The surface covered by the binder in these models lies on the 4'-phosphopantetheinyl transferase domain-containing protein from Daldinia. Its family attaches the phosphopantetheine arm to carrier proteins. One helix of the target offers Glu113, Leu116, Ala117, Leu120 and Arg121. Neighbouring strands add Ile109, Val153, Ile155, Tyr165 and Arg167, and a loop carries Glu162 and Asp163. Greasy patches therefore sit close to charges of both signs. A second helix contributes Glu43, Glu44 and Ala47.

Target sequence: MTPLRKFPFSFGVGTDICRIPRIYKFLTKDRGVKFVRRVLTQEEINAVRASSRVLEPVFIESSKPSNVNDEKEDPAILDAARFMAGRWAAKEAVIKACNIYRVTFHDIIITYEHQLAKSLRSKGSPSHPIADQNPSSSDSQEIEKPRQTSPPVAIIKGHGAEDMYGRLSISHDGDYAVATCVTFWGEPGS

The binder was a nanobody, a single antibody domain that usually grips through three loops, CDR1, CDR2 and CDR3. Residues were numbered straight along each chain, not by an antibody scheme. For the starting design, the modelling gave no trustworthy placement on the target.

Starting nanobody: QVQLQESGGGLVQAGGSLRLSCTYSGQTSFNMAVGWFRQAPGKERETVATILVRDGSTQYADAVKGRFTISRDNAKDTVYLEMNSLKPEDTAVYYCASLSVFIGTVTVKNWGQGTQVTVSS

Computed backbone of the complex, before any changes:
Amino acid sequence: MTPLRKFPFSFGVGTDICRIPRIYKFLTKDRGVKFVRRVLTQEEINAVRASSRVLEPVFIESSKPSNVNDEKEDPAILDAARFMAGRWAAKEAVIKACNIYRVTFHDIIITYEHQLAKSLRSKGSPSHPIADQNPSSSDSQEIEKPRQTSPPVAIIKGHGAEDMYGRLSISHDGDYAVATCVTFWGEPGS
Amino acid sequence: QVQLQESGGGLVQAGGSLRLSCTYSGQTSFNMAVGWFRQAPGKERETVATILVRDGSTQYADAVKGRFTISRDNAKDTVYLEMNSLKPEDTAVYYCASLSVFIGTVTVKNWGQGTQVTVSS
């Protein structure tokens, strides 16, 4: 019997499935904006709102009275729920793939390679290590579909250590969103 | 925590050329960039040029466009700043820095020690 070979690559895999109706309930309560802020970083919220209107019903409706017929689904909130279920599943998949420290949702930024290059170019001048670069006023870009996008990536903040990276795939079907993450933490043999 | 070391500074006549090197060590990340910054006496530190290590995307300050070129050699973990057509107003301490690039945000993580560039008229 031949001994098993060591897998030659240093990566982790994670998968998560999220029910969209559950997320819908979180978004229709008075605390829908608070739920979005719990899952997404401010940078992610700014980027999504700059390129899509999918979250606008959550931010606008938080200032309105509750619907008297609470049992009817709002199609715009359902679209937001579908989006947020994907992001929830993706961040859970990242956490499972890491399997080292407790990584929180705010340690994870889901983005695209073209967005990182754009961020480098759009400001022109990275500041000194000062907290406040406020990019929300520069979000006048209505990046329209159908743009060609690369697959999503996750950046996992290192908090003093180096940031980590993961590849993501996110899919929706029926009442579910599913995501898979592959993380890398070194070259083979390292 | 990426550590950075600059070299290549010195005295040069106006119109001349100089190449700065920034060697960095430690783990790189997917979202890492390296930047050159400069600080003249009595002035605030300003960005000169930046490069995203993974794909080589660059950005330049307007004052140096066409005269300065930032480049990388990932095999040597080194970023270069080639400075041509130097002017006395380019006189400054030049700093290399590691940067983290996020959506809409670029943050300095660590600084090098700086190297003096002096352009005489």

All structures and binding effects here were computed, not measured, and would need experiments to confirm them.

## Mutant 1: Leu99Trp and Ile103Val

Leu99Trp and Ile103Val, both in CDR3, were together predicted to be damaging, so the starting sequence remained the best design so far. The first mutation swapped a greasy side chain for a much larger aromatic one; the second trimmed a greasy side chain slightly. Neither the old nor the new complex had a dependable pose, so no contact could account for the result, and the two effects could not be separated.

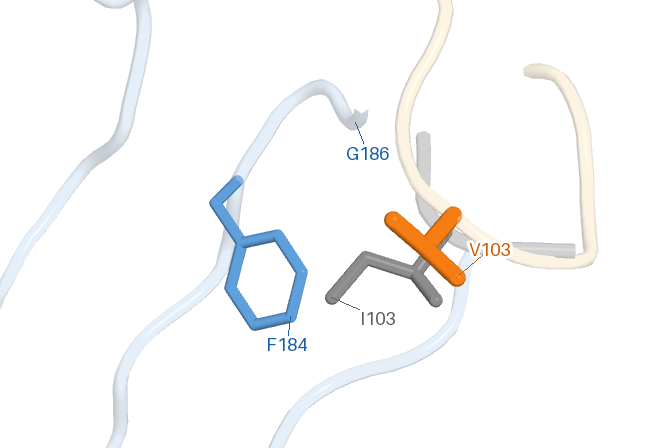
Close-up of Ile103Val, with the old binder laid onto the new pose: old side chain gray, new one orange, and target residues Phe184 and Gly186 blue. Only one of the repeated predictions is pictured each time, with dashes for its possible hydrogen bonds; the discussion ignores those that don't recur across predictions.

## Mutant 2: Asn31Arg and Val101Phe

Asn31Arg in CDR1 and Val101Phe in CDR3 were, as a pair, predicted to destabilize the complex, and neither was kept. One mutation added a positive charge, the other an aromatic ring. Again there was no reliable pose before or after, so the cause stayed open.

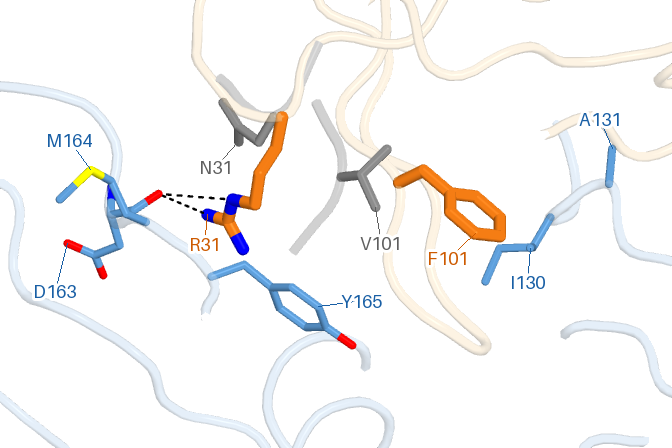
Close-up of Asn31Arg and Val101Phe, with the old binder laid onto the new pose, near target residues Ile130, Ala131, Asp163, Met164 and Tyr165.

## Mutant 3: Thr28Ile and Thr105Ser

Thr28Ile in CDR1 and Thr105Ser in CDR3 were jointly predicted to be advantageous, and both were carried forward in the new best design so far. A placement could now be read. Ile28 came just within reach of the target's Glu187, and Ser105 lightly met the target's Ser119 and Lys123. Such faint contacts hardly explain the gain, and nothing showed which mutation mattered more.

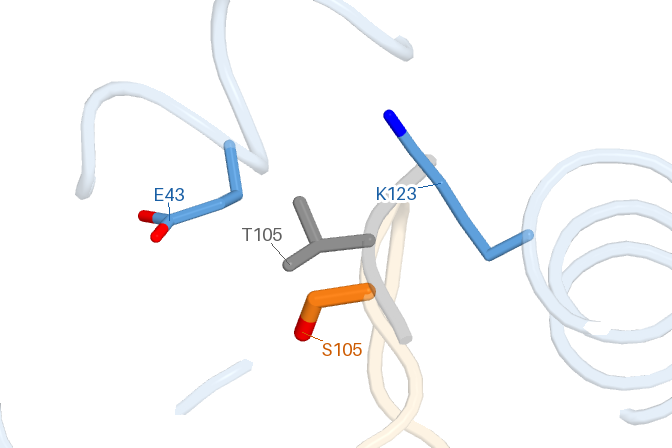
Close-up of Thr105Ser, with target residues Glu43 and Lys123.

## Mutant 4: Ile51Ser and Gln59Thr

Ile51Ser and Gln59Thr, both in CDR2, were predicted to be damaging in combination, and the best design so far stood. Residue 51 had only a slight contact with the target's Leu120, and serine kept it. Gln59 had lain against the target's Arg121; Thr59 still did, and reached Leu120 too. The binder's Arg54 even gained a contact with the target's Glu113. The listed contacts therefore do not explain the loss.

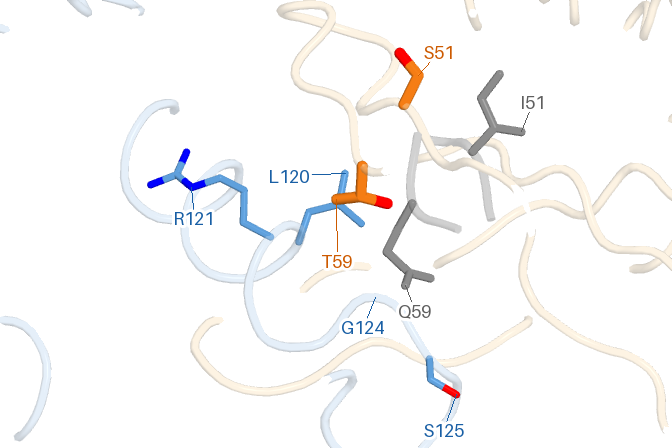
Close-up of Gln59Thr and Ile51Ser, with target residues Leu120, Arg121, Gly124 and Ser125.

## Mutant 5: Ser57Trp

Ser57Trp, in CDR2, was predicted to be severely damaging and was dropped. Ser57 had made light contact with Ala117 and Leu120 on the target's helix. With tryptophan there, the model no longer found a dependable pose. A likely reason is size: the small serine sat close to the helix, where a bulky ring system may not have fitted.

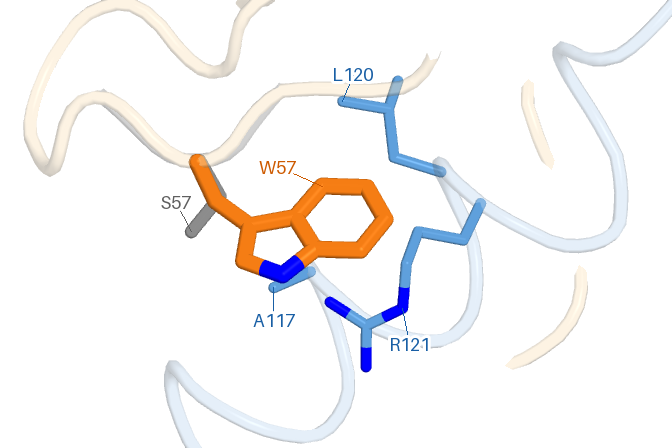
Close-up of Ser57Trp, with the variant laid onto the earlier design's pose, near target residues Ala117, Leu120 and Arg121.

## Mutant 6: Asp55Val

Asp55Val, in CDR2, was predicted to stabilize the complex, and it became part of the best design so far. Asp55 had only grazed the target's Ala117, whereas Val55 rested against the target's Glu113. Nearby, the binder's Leu52 gained contact with Leu120. Its Arg54 gave up a salt bridge with Glu113, formed a hydrogen bond to Tyr165 and moved away from the like-charged Arg167. Removing a negative charge from the neighbourhood of Glu113 probably helped.

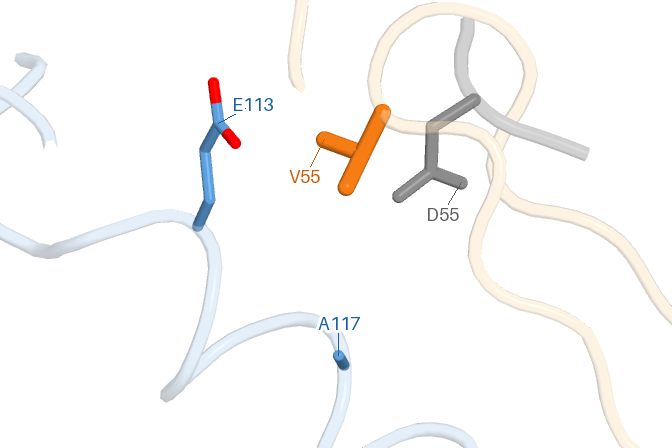
Close-up of Asp55Val, with target residues Glu113 and Ala117.

## Mutant 7: Ser100Thr

Ser100Thr, in CDR3, was predicted to be damaging, and serine stayed. Both side chains carry a hydroxyl, and both only skimmed the target's Asp163. The one recorded difference was elsewhere: the binder's Ile103 lost its contact with the target's Glu44. That may have contributed, but the contacts at position 100 itself do not explain the result.

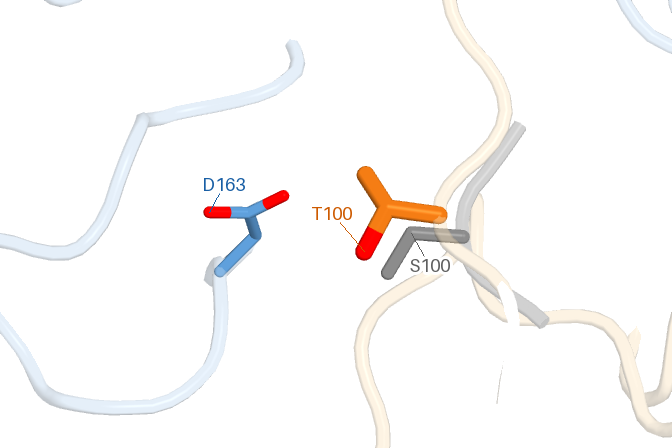
Close-up of Ser100Thr, with target residue Asp163.

## Mutant 8: Leu99Gly and Phe102Leu

Leu99Gly and Phe102Leu, both in CDR3, were together predicted to destabilize the complex strongly, and neither was adopted. Leu99 had no lasting contact with the target. Phe102 lay against the target's Ile109, Ile155 and Lys157, while its backbone hydrogen-bonded to Ser119. In the double mutant the dependable pose was gone. This mutant alone could not show which mutation was responsible.

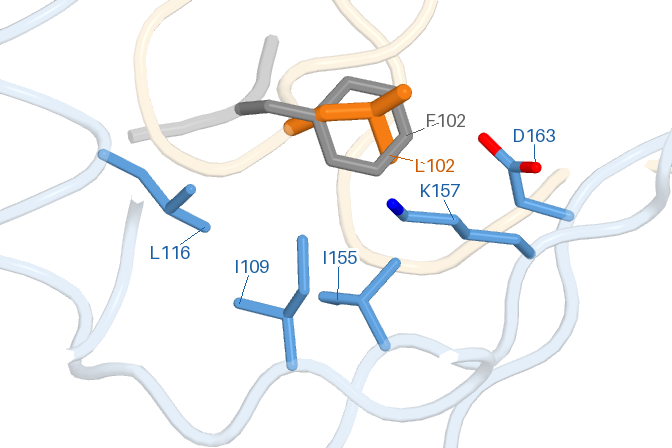
Close-up of Phe102Leu, with the variant laid onto the earlier design's pose, near target residues Ile109, Leu116, Ile155, Lys157 and Asp163.

## Mutant 9: Phe30Glu

Phe30Glu, in CDR1, was predicted to be severely damaging, and phenylalanine was retained. Phe30 had been packed among the target's Glu113, Leu116, Val153, Ile155, Tyr165 and Arg167. Glu30 kept Tyr165 and gained a salt bridge with Arg167, but it lost the greasy neighbours and brought its negative charge near Glu113. The whole pose shifted: the binder's Ser29 left Asp163, while its Thr47 and Ala61 met Pro126. One new salt bridge apparently could not repay a charge placed in a largely greasy pocket.

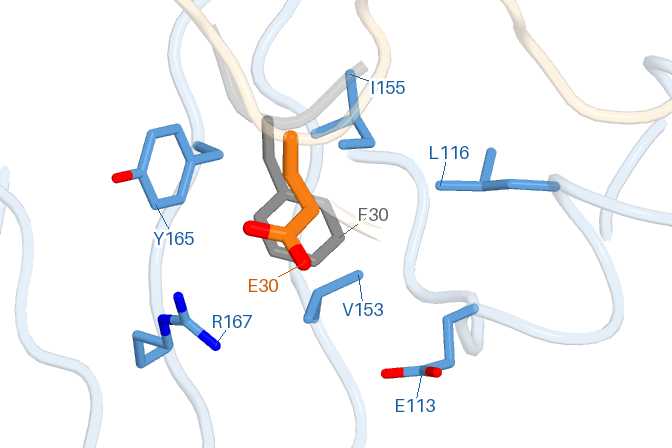
Close-up of Phe30Glu, with target residues Glu113, Leu116, Val153, Ile155, Tyr165 and Arg167.

## Mutant 10: Leu52Pro and Leu99Ala

Leu52Pro in CDR2 and Leu99Ala in CDR3 were, in combination, predicted to be highly damaging, and the best design so far was unchanged. Leu52 had packed against the target's Leu116 and Leu120; Leu99 again had no steady partner. The pose became unreliable. Losing the greasy contact at position 52 may be part of the reason, but the mutations were not tested apart here.

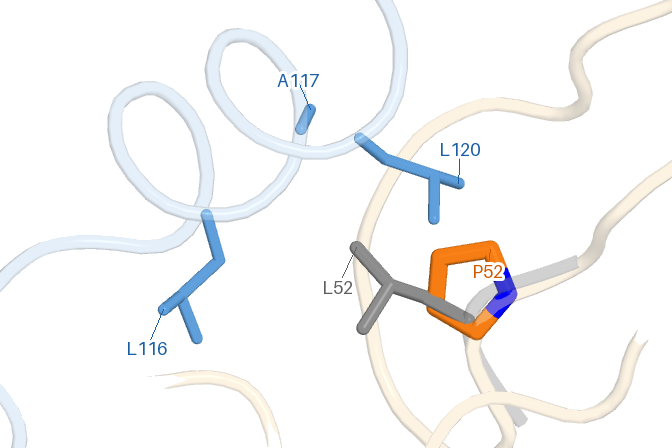
Close-up of Leu52Pro, with the variant laid onto the earlier design's pose, near target residues Leu116, Ala117 and Leu120.

## Mutant 11: Ser29Ala and Phe102Trp

Ser29Ala in CDR1 and Phe102Trp in CDR3 were predicted to be damaging as a pair, and both were set aside. The side chain of Ser29 had hydrogen-bonded to the backbone of the target's Asp163. Alanine still touched that residue but could not form the bond. Trp102 kept every contact of Phe102, including the backbone bond to Ser119, and added Asp163. The lost hydrogen bond fits the outcome, though a cost from the larger ring cannot be excluded.

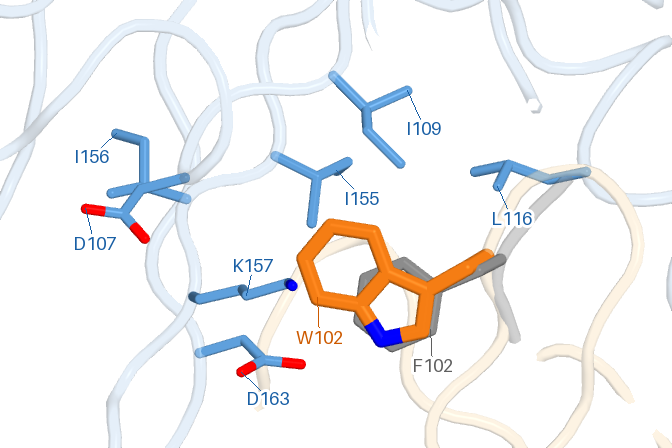
Close-up of Phe102Trp, with target residues Asp107, Ile109, Leu116, Ile155, Ile156, Lys157 and Asp163.

## Mutant 12: Phe102Leu

Phe102Leu, now made alone in CDR3, was predicted to be advantageous and was carried forward. Leu102 kept the backbone hydrogen bond to the target's Ser119 and the contact with Ile155, but gave up Ile109 and Lys157. Fewer contacts do not explain a gain; perhaps the smaller greasy side chain simply fitted with less strain. The result also shed light on the earlier double mutant, made on the same background: its collapse needed Leu99Gly, either alone or in combination with Phe102Leu.

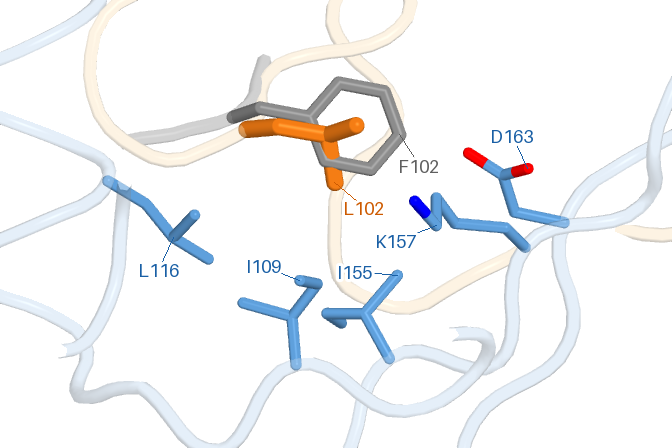
Close-up of Phe102Leu, with target residues Ile109, Leu116, Ile155, Lys157 and Asp163.

## Mutant 13: Phe30His

Phe30His, in CDR1, was predicted to destabilize the complex strongly, so phenylalanine stayed. His30 still touched the target's Val153 and Tyr165, but contacts with Glu113, Leu116, Ile155 and Arg167 disappeared. A new contact between the binder's Ser29 and the target's Met164 did not make up for them. Histidine is aromatic but more polar and smaller than phenylalanine, which probably suited this greasy pocket poorly.

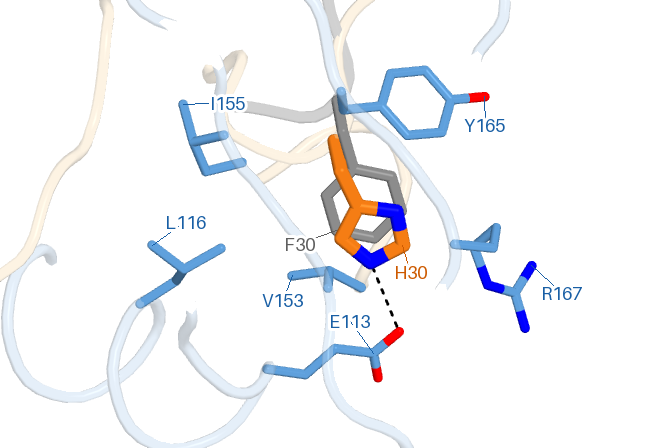
Close-up of Phe30His, with target residues Glu113, Leu116, Val153, Ile155, Tyr165 and Arg167.

## Mutant 14: Ser100Pro

Ser100Pro, in CDR3, was predicted to be severely damaging and was rejected. In the best design so far, Ser100 hydrogen-bonded to the target's Asp163; Pro100 only brushed it. The binder's Leu102 also lost Ile155. Its Lys109 gained a salt bridge with Glu162 and a hydrogen bond to the backbone of Ala161, yet the prediction remained poor. Proline's side chain cannot hydrogen-bond, which likely explains part of the loss.

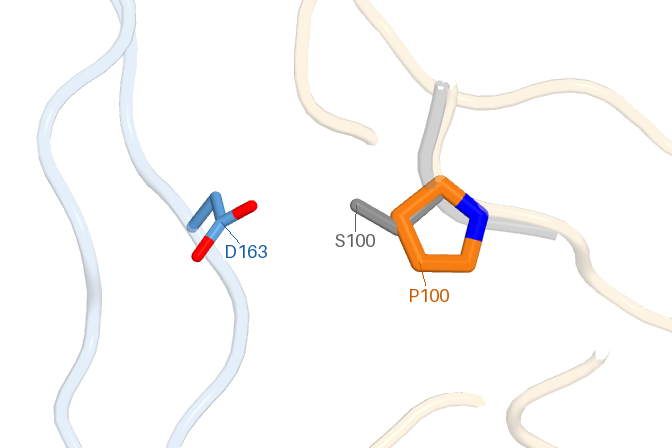
Close-up of Ser100Pro, with target residue Asp163.

## Mutant 15: Ile28Leu

Ile28Leu, in CDR1, was predicted to be damaging, and isoleucine remained. Both residues are greasy and of equal size, differing only in branching, and each made the same marginal contact with the target's Tyr165. The contacts offer no explanation.

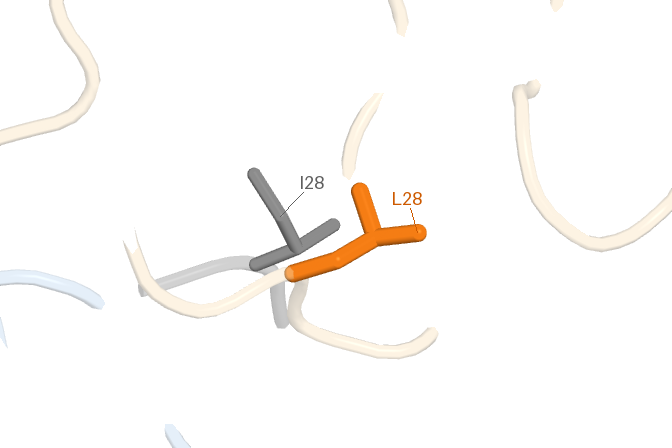
Close-up of Ile28Leu, where no target residue is close enough to be drawn.

## Mutant 16: Ser29Leu and Gly104Thr

Ser29Leu in CDR1 and Gly104Thr in CDR3 were together predicted to be severely damaging, and neither was kept. Leu29 held on to the target's Asp163 and added Met164 and Tyr165. At position 104, the backbone hydrogen bond moved from the target's Ser119 to Glu43, while the binder's Ile103 formed backbone bonds to both. Elsewhere, Val2 lost its backbone bond to Glu162, and Asn31 lost its hydrogen bond to Asp163 and its contact with Leu116. Those lost polar links probably outweighed the extra greasy contact, but the blame could not be divided.

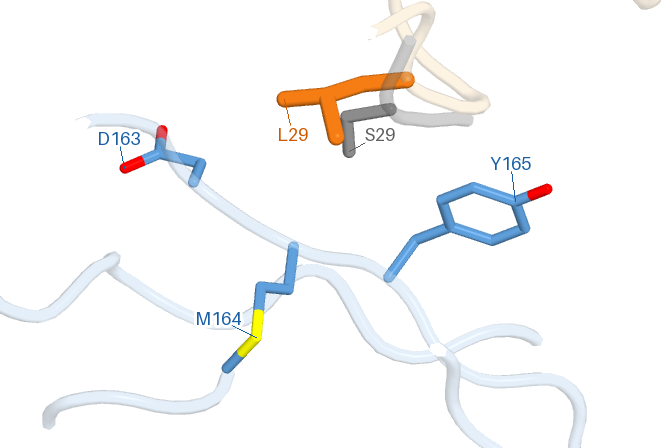
Close-up of Ser29Leu, with target residues Asp163, Met164 and Tyr165.

## Mutant 17: Phe30Met and Ser100Arg

Phe30Met in CDR1 and Ser100Arg in CDR3 were jointly predicted to be advantageous, and both entered the best design so far. Met30 stayed against the target's Glu113, Val153, Ile155 and Tyr165, though it left Leu116 and Arg167. Arg100 replaced serine's hydrogen bond to Asp163 with a salt bridge. The binder's Ser29 gained Met164 and its Ala33 gained Leu120, while Leu102 lost Ile155. Opposite charges at position 100 offer a plausible reason, but the pair was not separated.

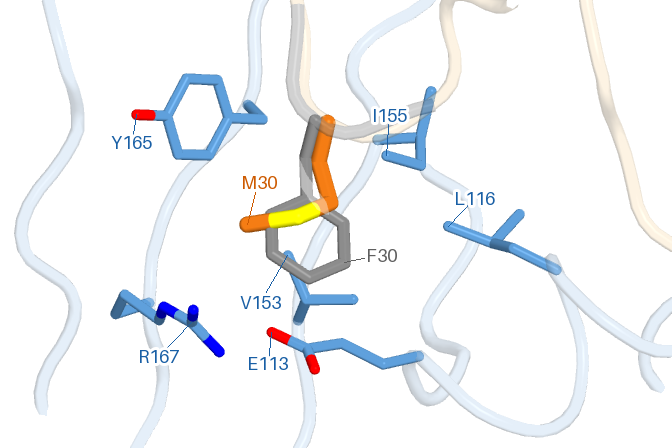
Close-up of Phe30Met, with target residues Glu113, Leu116, Val153, Ile155, Tyr165 and Arg167.

## The best design overall

This last mutant was the best overall. It combined Thr28Ile, Phe30Met, Asp55Val, Ser100Arg, Phe102Leu and Thr105Ser, was predicted to be a large improvement on the start, and had a confidently modelled interface.

Best nanobody: QVQLQESGGGLVQAGGSLRLSCTYSGQISMNMAVGWFRQAPGKERETVATILVRVGSTQYADAVKGRFTISRDNAKDTVYLEMNSLKPEDTAVYYCASLRVLIGSVTVKNWGQGTQVTVSS

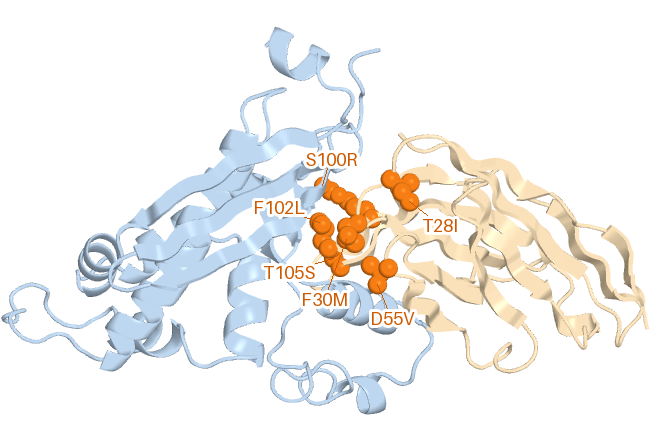
The whole final complex, target pale blue and binder pale orange, with the side chains that differ from the start as orange spheres.

## What this target wants from a binder

The predictions favored a greasy, uncharged side chain at position 30, set among the target's Glu113, Val153, Ile155 and Tyr165. Phenylalanine and methionine both served, while glutamate and histidine were strongly damaging. In CDR2, Leu52 covered Leu116, Ala117 and Leu120 and looks worth keeping, although its only replacement was tested alongside another mutation. Valine was favored over aspartate at position 55, beside Glu113, and position 57 did not welcome tryptophan's bulk.

Around the target's Asp163, a hydrogen-bonding or positively charged side chain appeared to suit position 100. Arginine was favored only as part of a pair, threonine was worse than serine despite its hydroxyl, and proline was much worse. Ser29 and Asn31 also reached this area, and changes to them fared badly, always in company.

In CDR3, leucine was favored over phenylalanine at position 102, where the backbone met Ser119. Gly104 shared that backbone partner, and Ile103 filled a greasy spot by Ala47, Ile109 and Thr111; both seem best left alone, on paired evidence only. Leu99 deserves similar caution: it touched nothing steadily, yet every mutant that replaced it was predicted to be worse.